# Shaping a nanobody against a phage tail assembly chaperone

A surface that mixes greasy side chains, charged groups and exposed backbone asks several things of a binder at once. Nonpolar patches need close packing, while polar groups need partners to replace the water they give up. This was the problem posed by a phage tail assembly chaperone from Burkholderiales, represented here by a sequence that may be just one of its domains.

Target sequence: MAKLTLQPKPEFKGTVEIPSAGDGLVTIEVTFIHRTKTQLDEFIKTRTGVDDHVSFMDMVSGWDLKDKFNEDNVKLLLENYISAAQVTFQRYVALLVDGKAKN

Starting nanobody sequence: QVQLVESGGGLVQAGGSLRLSCAASGATSSIYRMTWFRQAPGKEREFVAAVNWKSGSTTYLPSVKGRFTISRDNAKNTVYLQMSSLKPEDTAVYYCGGSGRGGMLDPELYDYWGQGTQVTVSS

The predicted pose of the binder on its target:
Amino acid sequence: MAKLTLQPKPEFKGTVEIPSAGDGLVTIEVTFIHRTKTQLDEFIKTRTGVDDHVSFMDMVSGWDLKDKFNEDNVKLLLENYISAAQVTFQRYVALLVDGKAKN
Amino acid sequence: QVQLVESGGGLVQAGGSLRLSCAASGATSSIYRMTWFRQAPGKEREFVAAVNWKSGSTTYLPSVKGRFTISRDNAKNTVYLQMSSLKPEDTAVYYCGGSGRGGMLDPELYDYWGQGTQVTVSS
């Protein structure tokens, strides 16, 4: 029996590689919120003027860090790891479009 | 601390509608996501729907999409679940959970819970 269902689970786990000065790429596991093609198109189209932490928490519902997943800690992550929002967004799109993109 | 109180449950015939409410009070700034779960007898607590507190984005269990609508009234710190086209399999205790540290689907990762409200759908 095929494992694919026409209505996937509302979330999925994935890894994000975050550039960290002095440590290279540090991998974290996050929980991503599933979006359909229509929902993803709308999400991408509406990013102008939206703060990075708001967009981040609209893609990600949790993480494997010891720190609690909340607005303050997301802001702290994005302040201290300059590329974190961009790499997370790119990974999110890649996982939704390609599944397990390995690039 | 955050207190969550559900209301609006009851008995309804199949095809009917109910509106559940979840009022949040206390230190509600710590809530990022509000979620409805449900638990039928002998089953595990199951994700139903979630709303992002800031963006308003919503997510639904596939089997309820199109029938249930989650919404938030920011002024009242209240989340609603409008349930339509109810089926006997929707019978459950419905719980409101406030997010803390994890994914949307795992009830063990929610910091705050209400007491639950019973929804019974008769044929």

Residues are numbered sequentially along each chain, with no antibody numbering scheme. All the complexes were modeled, so structures and binding outcomes alike are predictions, not measurements.

The nanobody began with all three of its binding loops, CDR1 to CDR3, on the target. CDR1 and CDR2 met a helical region containing target Met57, Asp58 and Glu71. CDR3 reached target Pro10, Glu11, Ile33 and Lys68, and the framework added packing around Pro10. Each step altered the nanobody's best design so far and was judged against it.

## Step 1: p.Tyr32Ser

The CDR1 substitution p.Tyr32Ser was predicted to impair binding. The tyrosine ring had rested against target Met57, whereas serine hardly reached it. Aromatic rings pair well with methionine's flexible, sulfur-bearing side chain, so lost packing was the likely cost.

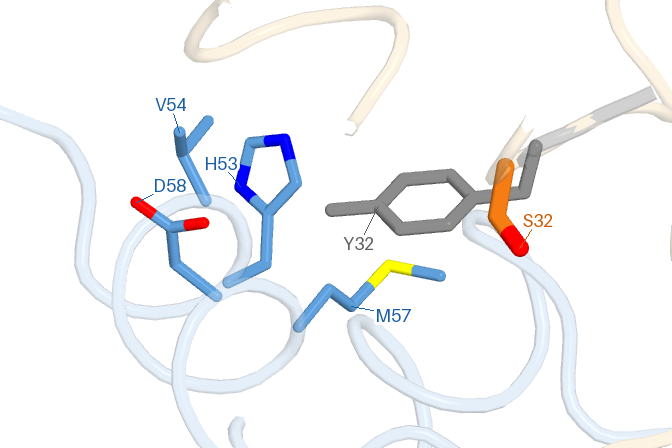
Close-up of p.Tyr32Ser near target Met57 and Asp58, with the old side chain gray, the new one orange and target residues blue. In every panel, a dashed line is a polar contact in that particular model; the text goes by what most predictions agree on, which may be fewer bonds.

## Step 2: p.Met104Leu

In CDR3, p.Met104Leu left predicted binding essentially unchanged. Methionine had packed against target Pro10, Glu11 and Ile33, with its backbone hydrogen-bonded to Glu11. Leucine, similarly hydrophobic, kept the packing on Glu11 and Ile33 and gave up the rest at no evident cost. The starting design remained the best so far.

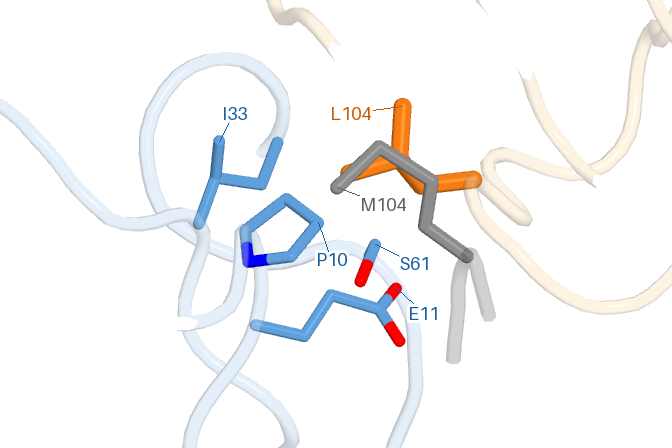
The p.Met104Leu substitution with target Pro10, Glu11 and Ile33.

## Step 3: p.Leu105Arg

Next door, p.Leu105Arg was predicted to destabilize the complex severely. Leucine had lain against target Pro10 and Glu11 and made a backbone hydrogen bond to the latter. With arginine, no reliable binding arrangement emerged. A nearby glutamate might seem to invite a positive charge, but this position probably needed a compact nonpolar surface.

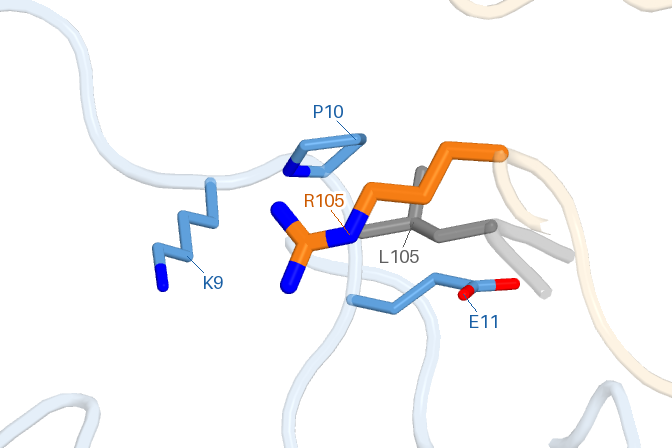
The p.Leu105Arg substitution with target Lys9, Pro10 and Glu11.

## Step 4: p.Tyr32Asn + p.Gly103Asn

Together, p.Tyr32Asn + p.Gly103Asn were predicted to impair binding. Tyr32 had covered target Met57, and Gly103 in CDR3 had grazed target Glu11, Thr31, Ser61 and Gly62. The variant could not be placed with confidence, and the effect could not be assigned to either substitution.

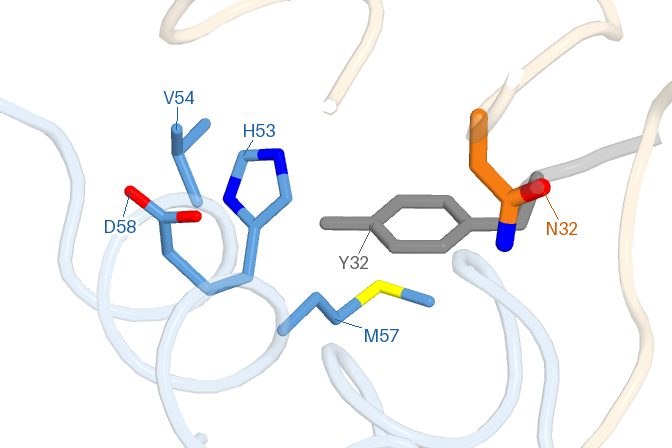
The p.Tyr32Asn substitution with target Val54, Met57 and Asp58.

## Step 5: p.Leu105Gln

A less stable complex was predicted for p.Leu105Gln. Glutamine kept leucine's packing on target Pro10 and its backbone bond to Glu11, but exchanged packing on Glu11 for further hydrogen bonding. A polar group must shed water to form such a bond, and the gain probably did not repay the lost hydrophobic contact.

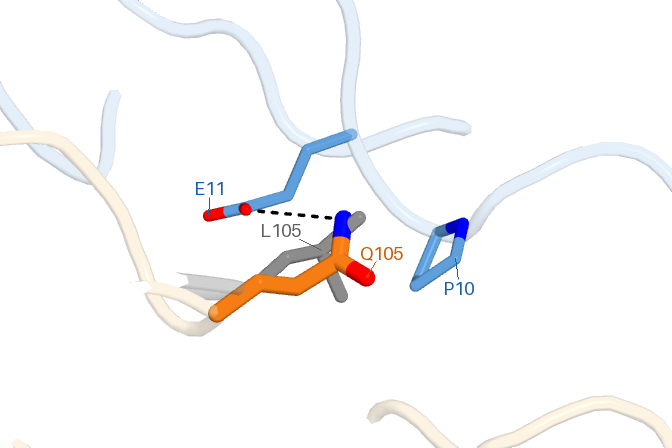
The p.Leu105Gln substitution with target Pro10 and Glu11.

## Step 6: p.Ser55Tyr

In CDR2, p.Ser55Tyr was predicted to impair binding greatly. Serine had hydrogen-bonded to target Asp58, and the tyrosine variant found no convincing fit. Tyrosine also carries a hydroxyl, but at the far end of a bulky ring, which probably could not be accommodated so close to the helix.

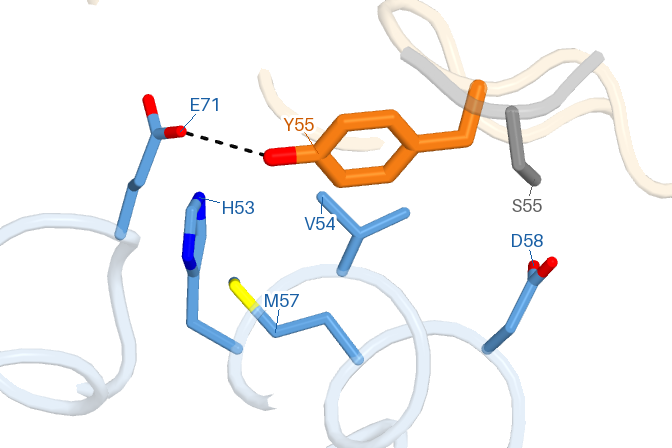
The p.Ser55Tyr substitution with target Val54, Asp58 and Glu71.

## Step 7: p.Gly103Arg

Introducing p.Gly103Arg was predicted to destabilize the complex. Where glycine had only brushed the surface, the new residue formed a backbone-to-backbone hydrogen bond with target Ser61, but also brought its positive charge near target Lys13. Repulsion, or the loss of glycine's flexibility, may have outweighed the bond.

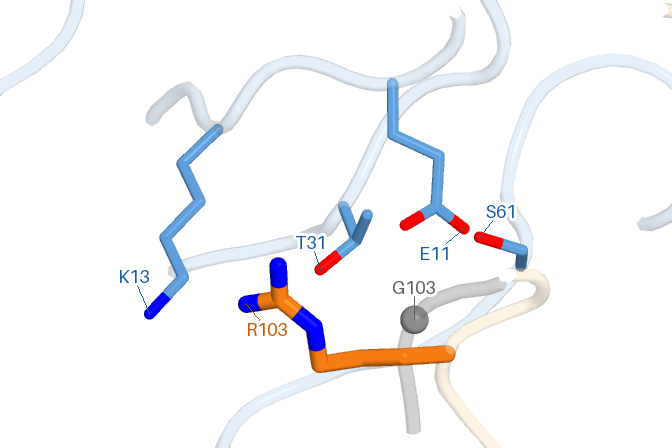
The p.Gly103Arg substitution with target Glu11, Lys13 and Ser61.

## Step 8: p.Tyr32Arg + p.Ser57Lys

Predicted binding fell sharply with p.Tyr32Arg + p.Ser57Lys. Long, positive side chains replaced both the ring on target Met57 and a CDR2 hydroxyl bonded to target Asp58, and no dependable model of the complex resulted. Either could have been responsible, but adding positive charge near the acidic Asp58 was evidently not enough.

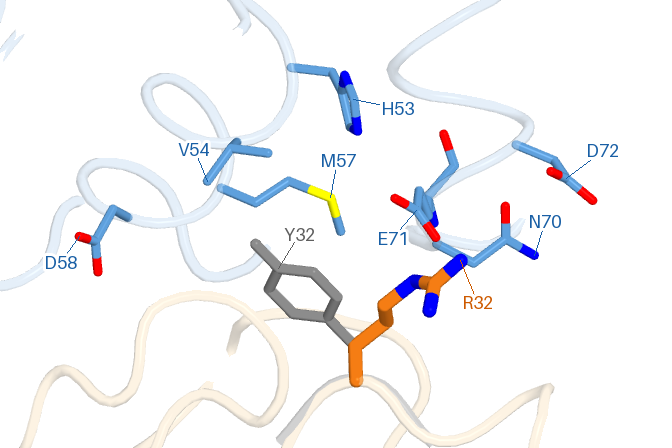
The p.Tyr32Arg substitution, overlaid on the earlier design's pose, with target Met57, Asp58 and Glu71.

## Step 9: p.Tyr32Gly

Removing the side chain with p.Tyr32Gly was predicted to impair binding. The variant's placement was uncertain, but glycine had nothing with which to cover target Met57 and may also have loosened CDR1. As with serine, the result suggested that the starting design relied on the ring.

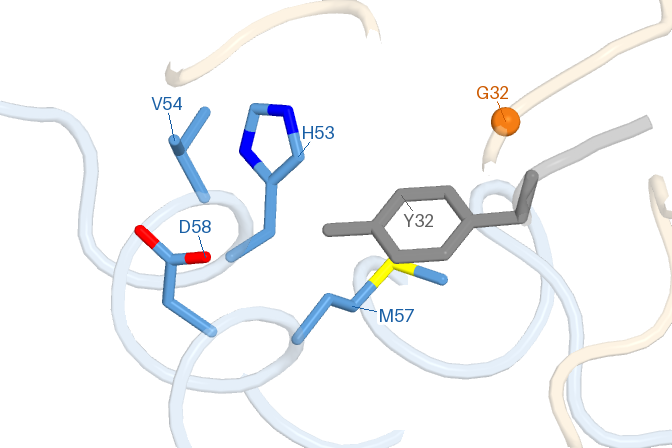
The p.Tyr32Gly substitution with target His53, Val54 and Met57.

## Step 10: p.Gly102Pro

The CDR3 substitution p.Gly102Pro was predicted to destabilize the complex greatly. Glycine had lightly touched target Ser61 and Gly62, while the proline variant had no well-defined position on the target. Proline restricts the backbone and lacks an amide hydrogen, so it may have prevented the loop from taking the shape it needed.

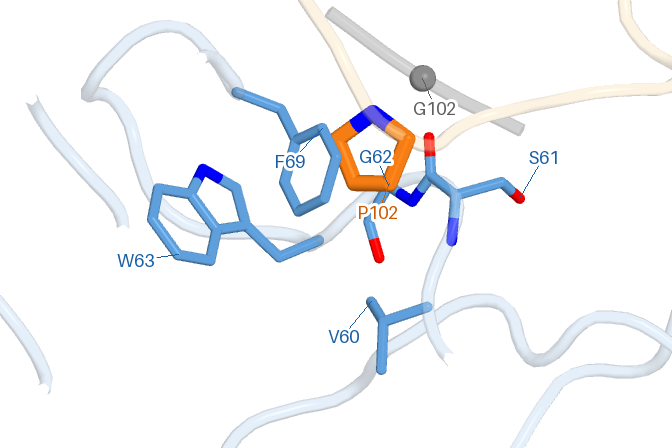
The p.Gly102Pro substitution, overlaid on the earlier design's pose, with target Ser61, Gly62 and Trp63.

## Step 11: p.Arg101Gly

Also in CDR3, p.Arg101Gly was predicted to stabilize the complex greatly, and the variant became the best design so far. Arginine had packed against target Lys68, whereas glycine just skimmed target Met57, Ser61 and Phe69.

The gains appeared elsewhere. Nanobody Gly100 formed a backbone-to-backbone hydrogen bond with target Glu71, and Tyr32 began packing on Glu71, although Met104 lost its packing on target Pro10 and Glu11. Removing a bulky positive side chain from beside a lysine, while freeing the backbone, probably let the loop settle differently.

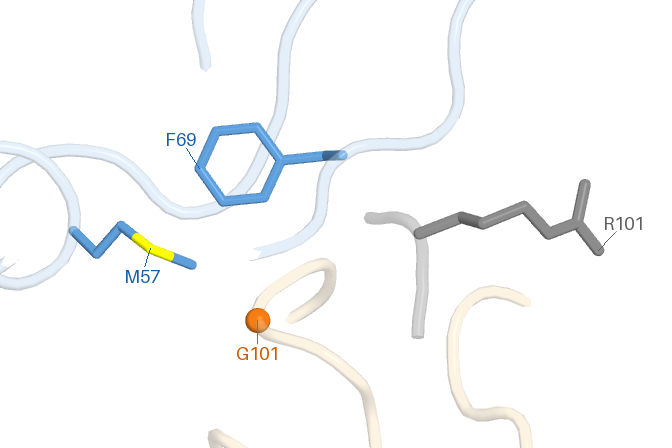
The p.Arg101Gly substitution with target Met57 and Phe69, the old binder overlaid on the new pose.

## Step 12: p.Gly101Ala

Adding a methyl group with p.Gly101Ala was predicted to impair binding, so glycine stayed. Alanine made only glancing contact, with target Phe69 and Asn70. Met104 regained target Pro10, but Gly100 lost its bond to target Glu71 and nanobody Lys54 no longer packed on target Val54. That so small a change mattered suggested a need for glycine's size or backbone freedom.

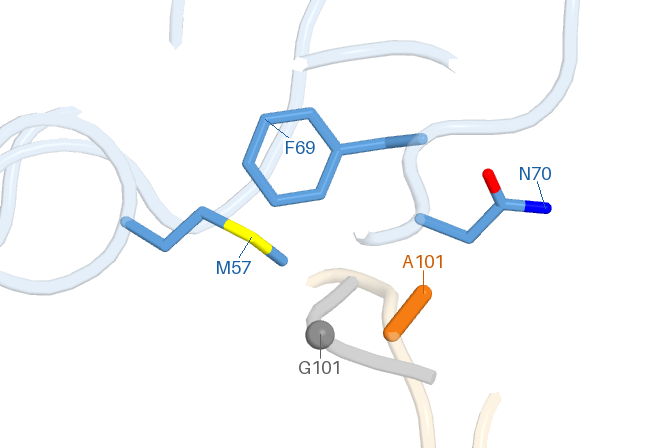
The p.Gly101Ala substitution with target Met57, Phe69 and Asn70.

## Step 13: p.Leu105Val

With p.Leu105Val, predicted binding was about the same, and the substitution was not kept. Valine packed on target Pro10 and Glu11 as leucine had. Unlike glutamine and arginine, it preserved the nonpolar character of the position, which seemed to matter more than the exact length.

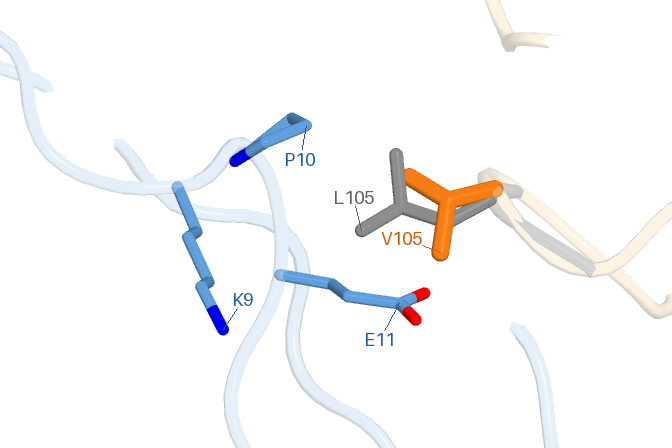
The p.Leu105Val substitution with target Lys9, Pro10 and Glu11.

## Step 14: p.Met104Leu + p.Leu105Val

The pair p.Met104Leu + p.Leu105Val was predicted to improve binding and was carried forward alongside Gly101. Methionine had by now packed only on target Ile33, while leucine reached both Ile33 and Pro10. Val105 maintained the contacts with target Pro10 and Glu11. Elsewhere, nanobody Asn52 gained a hydrogen bond to the backbone of target Met57, and Lys54 lost its packing on target Val54.

Each substitution had been neutral alone, but Leu104 had been tried only with Arg101 present. The benefit could therefore have come from the pair fitting together or from leucine suiting the altered loop.

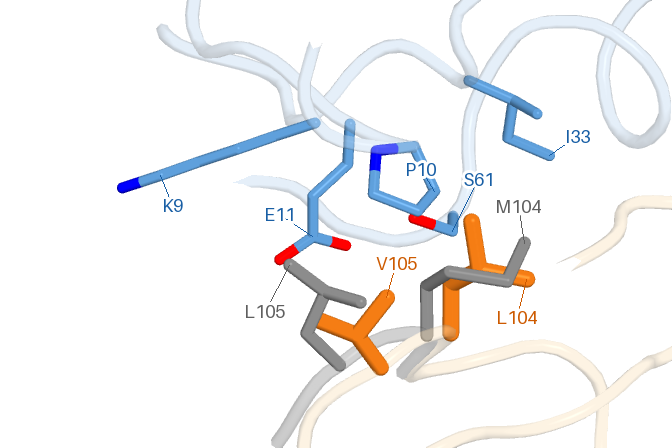
The p.Met104Leu + p.Leu105Val substitutions with target Pro10, Glu11 and Ile33.

## Step 15: p.Tyr32Asn

On this background, p.Tyr32Asn was predicted neither to improve nor to impair binding appreciably, and tyrosine was retained. Packing on target Met57 and Glu71 shrank to a faint touch on Met57. Nanobody Ser57 gained a hydrogen bond to target Asp58, while Asn52 and Gly100 lost their bonds to the target backbone. The remodeled CDR3 may have made the ring less important, although asparagine had never been tried alone in the starting design.

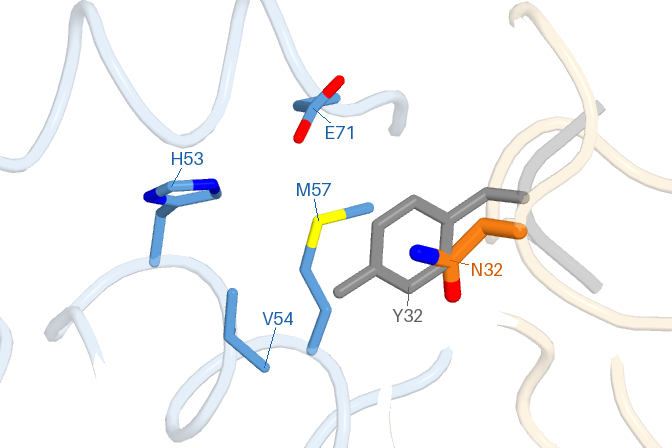
The p.Tyr32Asn substitution with target Val54, Met57 and Glu71.

## Step 16: p.Lys54Ile

The CDR2 substitution p.Lys54Ile made little difference to the predicted stability of the complex and was set aside. Lysine had packed on target Glu71 and formed a salt bridge with it, but also sat near the positive target Lys75. Isoleucine packed on target Val54 instead, and the surrounding hydrogen bonds shifted as in the previous step. Hydrophobic contact and relief from repulsion plausibly offset the lost salt bridge.

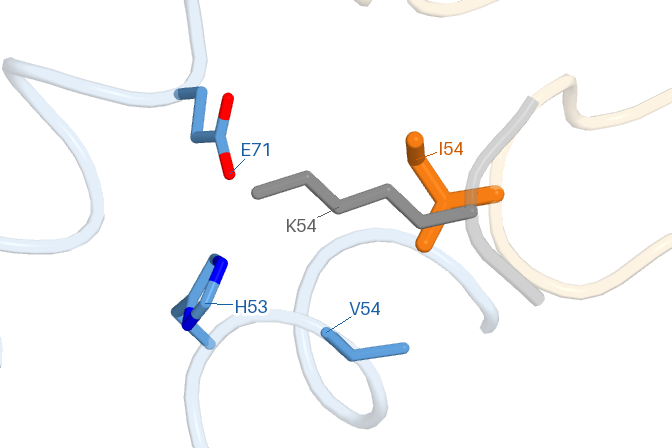
The p.Lys54Ile substitution with target His53, Val54 and Glu71.

## Step 17: p.Arg33Tyr

In CDR1, p.Arg33Tyr was predicted to destabilize the complex, and arginine stayed. Arg33 had bonded to the backbone of target Ser61 at the start and to that of Met57 by this stage, and tyrosine also bonded to the Met57 backbone. The other shifts matched those of the two preceding neutral steps, so the contacts did not explain the loss.

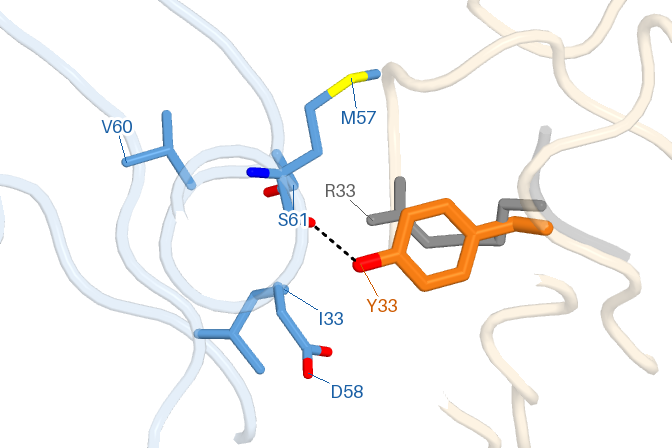
The p.Arg33Tyr substitution with target Met57, Asp58 and Ser61.

## Step 18: p.Trp53Leu

The CDR2 substitution p.Trp53Leu was predicted to improve binding and was kept. Neither residue touched the target consistently. Nanobody Lys54 regained packing on target Val54 and moved clear of Lys75, and Ser57 bonded to target Asp58, while Asn52 and Gly100 lost their bonds to the target backbone. Most of these shifts had also occurred without benefit, so an indirect effect on the seating of CDR2 was only a tentative explanation.

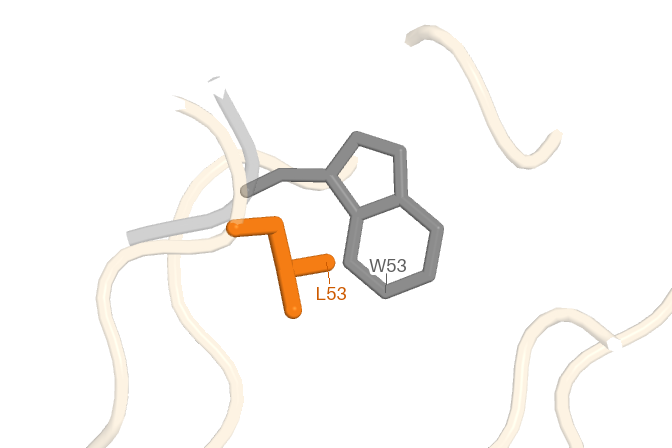
Close-up of p.Trp53Leu, with no target residue near enough to be drawn.

## The resulting design

The best design overall carried p.Trp53Leu + p.Arg101Gly + p.Met104Leu + p.Leu105Val. It was predicted to bind far better than the starting nanobody, and its interface was modeled with confidence.

Final sequence: QVQLVESGGGLVQAGGSLRLSCAASGATSSIYRMTWFRQAPGKEREFVAAVNLKSGSTTYLPSVKGRFTISRDNAKNTVYLQMSSLKPEDTAVYYCGGSGGGGLVDPELYDYWGQGTQVTVSS

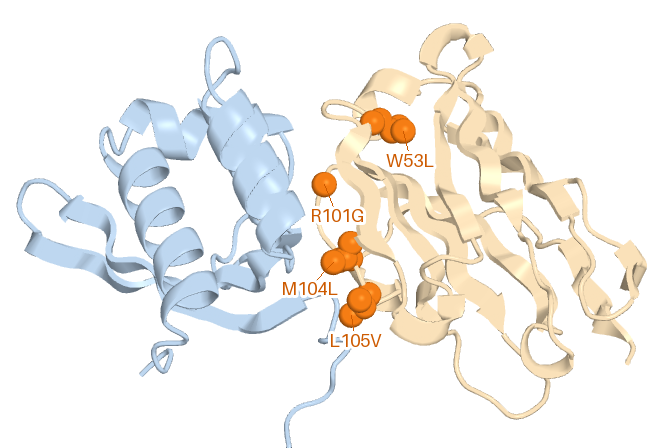
The whole final complex, with the target pale blue, the binder pale orange and side chains that differ from the start as orange spheres.

## What this target wanted from a binder

The predictions favored hydrophobic cover around target Pro10. Nanobody Leu104 bridged Pro10 and Ile33, Val105 lay on Pro10 and Glu11, and framework Phe47, Thr59 and Pro62 completed the patch. At target Asp58, the models favored small hydrogen-bond donors, supplied by nanobody Asn52, Ser55 and Ser57.

Glycines at nanobody positions 101 to 103 were preferred to every alternative tried, with Gly103 bonding to the backbone of target Ser61. Nanobody Asp111 held a salt bridge to target Lys68. Lys54 paired with target Glu71, and Tyr32 covered target Met57 and Glu71, although isoleucine and asparagine, respectively, were tolerated once CDR3 had changed. Arginine was preferred to tyrosine at position 33, and leucine to tryptophan at 53.

The predictions argued against polar or charged side chains at nanobody position 105, a bulky ring at 55, proline at 102, arginine at 101 or 103, and even a methyl group at 101.